The surface this antibody Fv covers combines a short helix, neighbouring loops with charged side chains, and strands bearing aromatic rings. It belongs to NAD(P)H-quinone oxidoreductase subunit O from Synechococcus elongatus.

Target sequence: MAAALKKGSLVRAIAEQLQGSVELLASDGRIPSYVLETNGEILDIKGDYALVRFSRPTPNVWLRLDQLQSAA

Starting design: VH: QVQLVQSGAEVKKPGASVKVSCKASGYTFTESLINWMRQAPGQGLEWMGWILPYNGLTIYADKFQGRVTFTLDTSISTAYMELSRLRSDDTAVYYCARTNHIDDEDIYLTDIWGQGTLVTVSS VL: DVVMTQSPLSLPVTLGQPASISCRSSQSLVDGEGFSFLHWYLQKPGQSPQLLIYLASNRFSGVPDRFSGSGSGTDFTLKISRVEAEDVGVYYCMQAFQAPKTFGQGTKLEIK

In silico complex, binder last:
């Protein structure tokens, strides 16, 4: 049984769930290509959304929890 | 033509609330994000937060958390900003602005702004 | 919050002369691919802001090539090679790397 995602969880973005996603608009610039290739850490959760910081420098972005999977 | 048209100027007393509308036209409302900014007289711009018309997700700047609410009526392509418990230092021009995908590259920019709505808070 | 500091705040310029506006952020705006999340806006008198330069150095569609942006990380510059009357207004830098999005104080460009 997979553990629920919470603040501090190590995650990866699910590439097929992000393609064409309107959540990417929150970046106001661009999303680096390596977001799909690196792990991130959940910094905060609000409702069904997580603020994620990836291991390489990225803008912080809000993603749906269903766009993320545990990387642990 | 892509545009955001905002509601007219408002005069409010301290402690009241104000609701500003922002009607989008010329593009698919649910494919862009709406930011809200304000500009006090003679001062710079301040970001208040954004709302995603696609699903209603809202993020408020911490300064406004608890006093501001962003809402939508997608049937008329309109976003709303309501600011409550108004104070004299809330006097400002309030702007909506869209963030949209630009070109075939994954670049998202705030490219179209509404004309602004002056909200005056005075006794 | 990322603090954006512009200088100068007031910039009188002779028509046809160059102008230069500095913007500095309190922390780095650069991603792992070298893009800086710094944008420049112009607010002409009585108008809403319009986008000029995105990601530090890219001119937005329809912006004249006399406008150029440079810099990376924390120090950024907007240059106008030859100022025209239509360039009057307040110039803002804005960072979009870390929420909340924040603006510089503005630089008012005037023809002297």
């Amino acid at each position: 049984m997979a553990a629920a995602l919470k603040k501090g969880s190590l995650v990866r973005a699910i590439a097929e769930q992000l393609q064409g996603s309107v959540e990417l608009l929150a970046s106001d610039g661009r999303i680096p290509s390596y977001v799909l290739e690196t792990n991130g850490e959940i910094l905060d959760i609000k409702g069904d959304y997580a603020l994620v910081r990836f291991s390489r420098p990225t803008p912080n972005v809000w993603l749906r929890l269903d766009q993320l999977q545990s990387a642990a | 033509q892509v545009q955001l048209v905002q509601s007219g100027a408002e005069v409010k007393k301290p402690g009241a609330s104000v609701k500003v509308s922002c009607k989008a036209s010329g593009y698919t409302f649910t494919e862009s994000l709406i930011n809200w900014m304000r500009q006090a007289p003679g001062q710079g711009l301040e970001w208040m937060g954004w709302i995603l018309p696609y699903n209603g997700l809202t993020i408020y700047a911490d300064k406004f958390q608890g006093r501001v609410t962003f809402t939508l009526d997608t049937s008329i392509s309109t976003a709303y900003m309501e600011l409550s418990r108004l104070r004299s230092d809330d006097t400002a021009v309030y702007y909506c602005a869209r963030t949209n995908h630009i070109d075939d590259e994954d670049i998202y920019l705030t490219d179209i702004w509404g004309q602004g709505t002056l909200v005056t808070v005075s006794s | 919050d990322v603090v954006m500091t512009q200088s100068p705040l007031s910039l009188p310029v002779t028509l046809g002369q160059p102008a230069s506006i500095s913007c500095r952020s309190s922390q780095s705006l650069v991603d792992g691919e070298g893009f800086s999340f710094l944008h420049w806006y112009l607010q002409k008198p009585g108008q809403s802001p319009q986008l000029l330069i995105y990601l530090a150095s890219n001119r937005f569609s329809g912006v004249p090539d006399r406008f150029s942006g440079s810099g990376s990380g924390t120090d950024f510059t907007l240059k106008i090679s030859r100022v025209e009357a239509e360039d009057v207004g307040v110039y803002y830098c804005m960072q979009a790397f870390q929420a909340p999005k924040t603006f510089g104080q503005g630089t008012k460009l005037e023809i002297k």

Binder residues are marked HC (heavy chain) or LC (light chain) and numbered sequentially along each chain. Every structure and outcome here is a computed view of the interface, with no laboratory measurement behind it. Each step edits the template, the best design so far.

## Step 1: LC F37Y

Problem: Is the LC F37Y variant predicted to bind less or more avidly than the starting design?

Solution: More avidly, and it becomes the template. In CDR-L1, LC Phe37 rests against target Gly29, Arg30 and Pro59. Tyrosine keeps that packing and adds a hydrogen bond to the Arg30 backbone, so its hydroxyl probably supplies the gain.

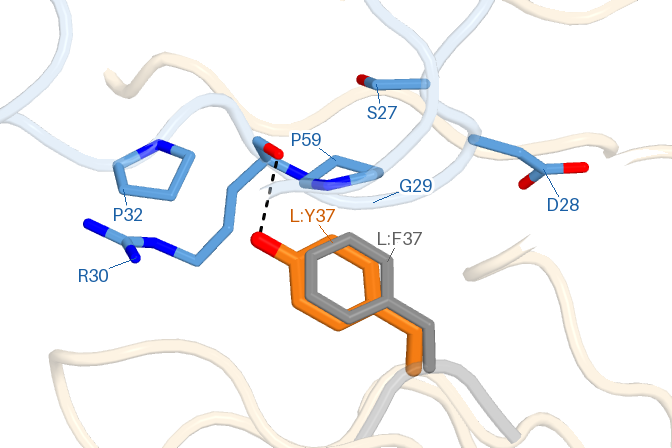
LC F37Y, with the old side chain gray, the new one orange, and target residues including Gly29, Arg30 and Pro59 blue. In every panel, a dashed line is a polar contact in that particular model; the text goes by what most predictions agree on, which may be fewer bonds.

## Step 2: HC T110K

Problem: How would you characterise the impact of HC T110K on the bound state?

Solution: The modelled bound state is destabilised, so threonine stays. HC Thr110, in CDR-H3, hydrogen-bonds to target Asp28 through backbone and side chain. Lysine loses both bonds and merely grazes target Leu25. Despite its complementary charge, it seems too long for this site.

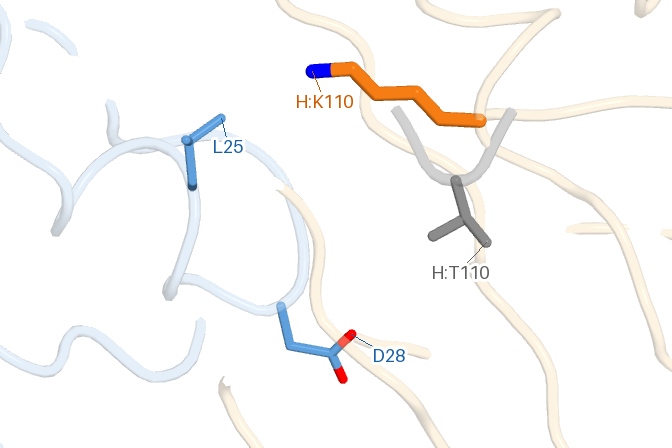
HC T110K beside target Leu25 and Asp28.

## Step 3: HC H101R

Problem: True or false: relative to the template, HC H101R would favor binding.

Solution: False; predicted binding is about the same, and the template stands. Histidine and arginine alike only brush target Leu25 from CDR-H3, and contact shifts elsewhere bring no net benefit.

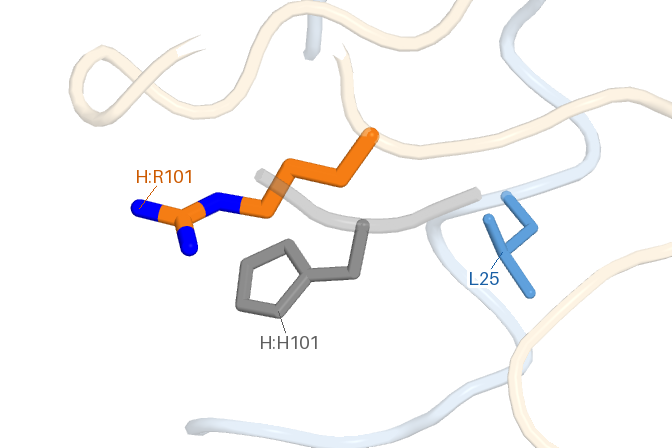
HC H101R near target Leu25.

## Step 4: LC E33I

Problem: Would you expect the LC E33I variant to bind less or more avidly than the template?

Solution: Less avidly, by prediction, so the edit is dropped. LC Glu33, in CDR-L1, forms a salt bridge with target Arg30, lies against Pro32 and Tyr34, and hydrogen-bonds to the backbone and side chain of Ser33. Isoleucine retains only the Tyr34 contact, suggesting that a hydrophobic side chain cannot satisfy this loop.

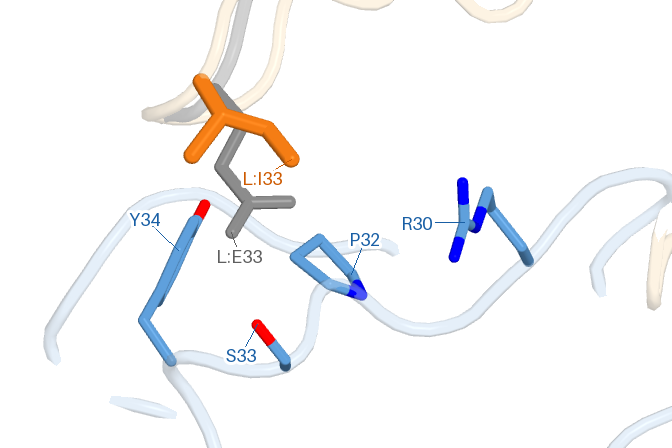
LC E33I with target Arg30, Pro32, Ser33 and Tyr34.

## Step 5: HC W50V

Problem: What does HC W50V do to the bound state?

Solution: It is predicted to destabilise it greatly, and tryptophan stays. HC Trp50, in CDR-H2, spans target Ala26 on the helix and Trp62 on a strand. Valine is probably too small to bridge them, although the variant cannot be placed reliably enough to read its contacts.

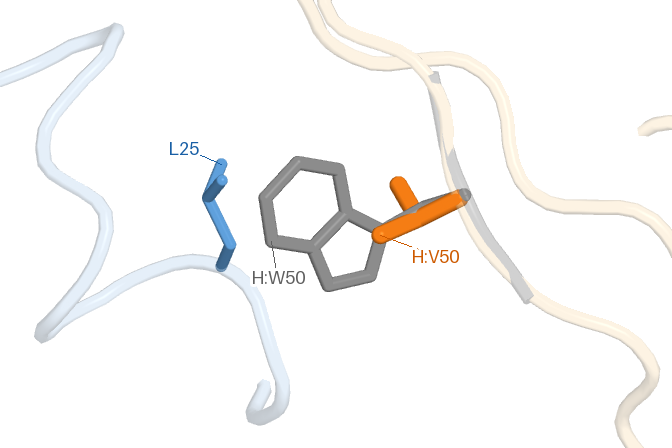
HC W50V near target Leu25, with the old binder laid onto the new pose.

## Step 6: HC Y54R

Problem: True or false: HC Y54R would favor binding.

Solution: False; computed binding hardly changes, and the edit is set aside. Arginine leans on target Val22 from CDR-H2 as tyrosine does, so this contact apparently needs no aromatic ring.

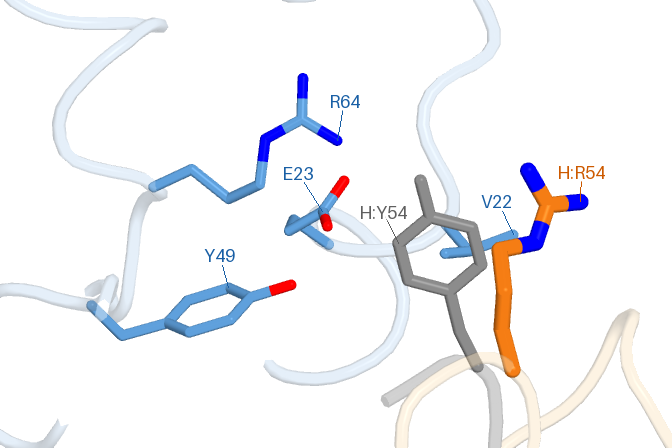
HC Y54R among target Val22, Glu23, Tyr49 and Arg64.

## Step 7: LC Q98L

Problem: May I ask whether the LC Q98L variant is predicted to bind less or more avidly?

Solution: About equally avidly, so the template stands. LC Gln98, in CDR-L3, skims target Thr58 and Asn60, while leucine skims only Asn60. Polar contacts come and go elsewhere, but the position itself appears peripheral.

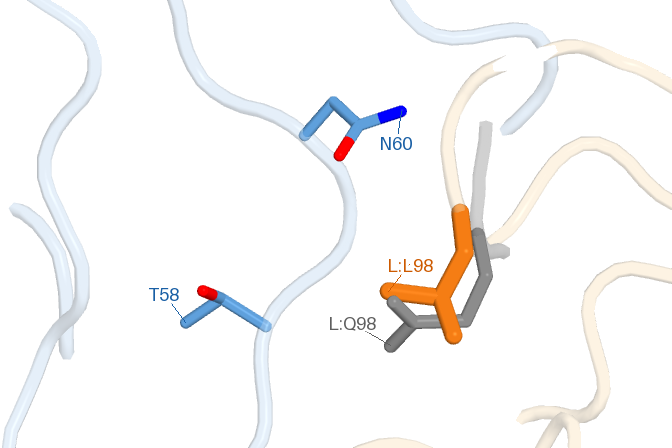
LC Q98L beside target Thr58 and Asn60.

## Step 8: LC H39Y

Problem: How does LC H39Y affect the bound state?

Solution: The computed bound state is destabilised, and histidine stays. LC His39, in CDR-L1, hydrogen-bonds to the backbone of target Asp28, whereas tyrosine makes only glancing contact with Gly29. Asp28 also loses a hydrogen bond from HC Thr110 and packing from LC Ala96, so the larger ring may disturb the whole pocket.

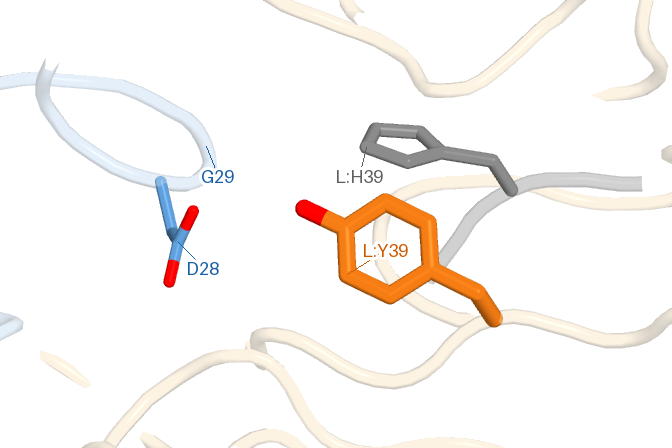
LC H39Y with target Asp28 and Gly29.

## Step 9: HC N55S

Problem: True or false: relative to the template, HC N55S would favor binding.

Solution: True, as predicted here, and the edit is carried forward. At this CDR-H2 position, both asparagine and serine touch target Tyr49 and hydrogen-bond to it. Nearby, HC Leu57 gains contact with target Trp62. The shorter serine may let the loop settle closer, though its own contacts do not explain the gain.

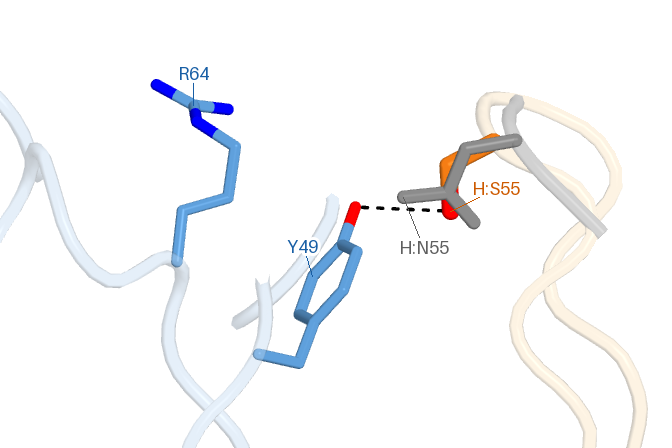
HC N55S near target Tyr49 and Arg64.

## Step 10: HC T58Q

Problem: Is the HC T58Q variant expected to bind less or more avidly than the new template?

Solution: About equally avidly, so threonine remains. Either residue hydrogen-bonds to target Lys46 through the CDR-H2 backbone, which presumably makes the side chain matter little.

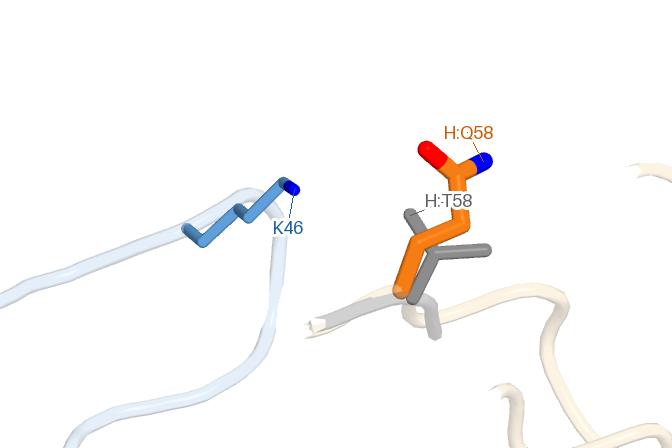
HC T58Q beside target Lys46.

## Step 11: LC E33D

Problem: How would you describe the effect of LC E33D on the bound state?

Solution: The predicted bound state is destabilised, and glutamate stays. Aspartate preserves the salt bridge to target Arg30, the Tyr34 contact and the bond to the Ser33 backbone. Like isoleucine, however, it misses Pro32 and the Ser33 side chain. Charge alone seems insufficient without glutamate's reach.

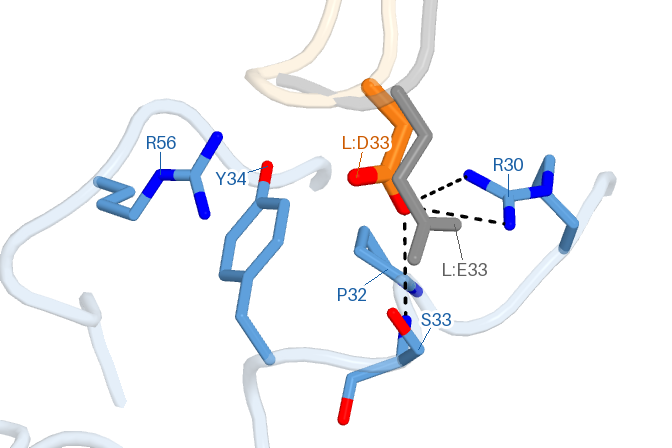
LC E33D with target Arg30, Pro32, Ser33 and Tyr34.

## Step 12: HC Y108F

Problem: True or false: HC Y108F would favor binding.

Solution: False; modelled binding is essentially unaffected, and the template stands. In CDR-H3, both residues cover target Leu24 and Leu25 and make a backbone hydrogen bond with Gly29. Phenylalanine also meets target Arg30, while some contacts elsewhere lapse. The hydroxyl looks dispensable here.

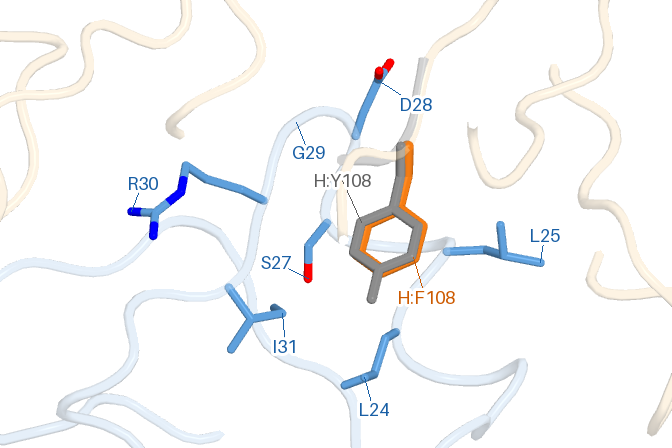
HC Y108F among target Leu24, Leu25, Gly29 and Arg30.

## Step 13: LC L55H

Problem: Can you tell whether the LC L55H variant is predicted to bind less or more avidly?

Solution: About equally avidly, so leucine remains. LC Leu55, in CDR-L2, scarcely reaches target Gly29 and Arg30. Histidine sits against Gly29 and hydrogen-bonds to the Arg30 backbone, but LC Asp31 and LC Glu33 lose their salt bridges to Arg30. Gains and losses plausibly cancel.

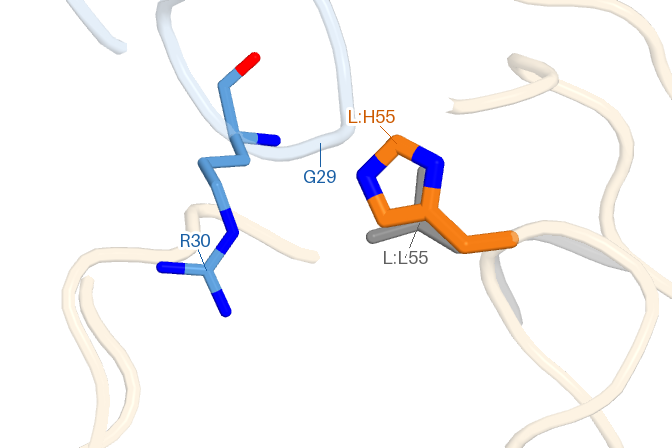
LC L55H beside target Gly29 and Arg30.

## Step 14: HC L57K

Problem: What is the impact of HC L57K on the bound state?

Solution: The modelled bound state is stabilised, and the edit is kept. HC Leu57, in CDR-H2, contacts target Lys46, Tyr49 and Trp62. Lysine stays against Tyr49 and forms a salt bridge with target Asp48, a likely source of the gain. Repacking may contribute too: HC Trp50 trades Trp62 for Tyr49, which HC Ile59 also gains and HC Ser55 releases.

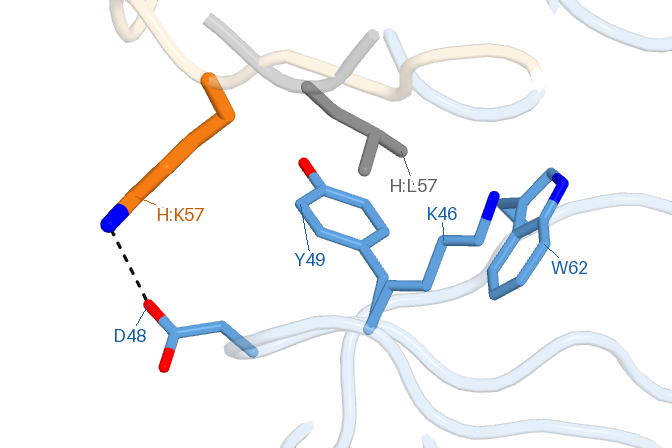
HC L57K with target Lys46, Asp48, Tyr49 and Trp62.

## What this target wants

The best design carries LC F37Y, HC N55S and HC L57K, and is predicted to bind far better than the start.

Final design: VH: QVQLVQSGAEVKKPGASVKVSCKASGYTFTESLINWMRQAPGQGLEWMGWILPYSGKTIYADKFQGRVTFTLDTSISTAYMELSRLRSDDTAVYYCARTNHIDDEDIYLTDIWGQGTLVTVSS VL: DVVMTQSPLSLPVTLGQPASISCRSSQSLVDGEGFSYLHWYLQKPGQSPQLLIYLASNRFSGVPDRFSGSGSGTDFTLKISRVEAEDVGVYYCMQAFQAPKTFGQGTKLEIK

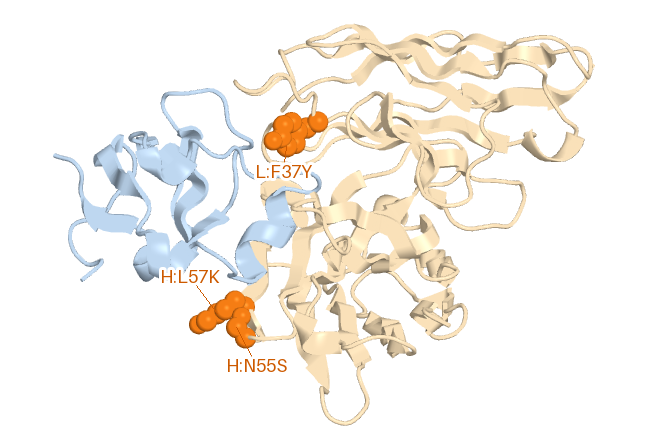
The final complex, with the target pale blue, the binder pale orange, and side chains that differ from the start as orange spheres.

Along the target loop from Asp28 to Tyr34, the predictions favor polar groups of well-matched size: compact HC Thr110 and LC His39 around Asp28, the LC Tyr37 hydroxyl at the Arg30 backbone, and the long acidic LC Glu33 reaching Ser33. Over the helix and strands, they favor bulky HC Trp50, small HC Ser55 and positive HC Lys57 near target Asp48. Either aromatic ring tried serves at HC position 108.

The edits tried at HC positions 54, 58 and 101 and LC positions 55 and 98 make little predicted difference. The predictions advise against shrinking HC Trp50, crowding target Asp28 with larger side chains, or making LC Glu33 shorter or hydrophobic.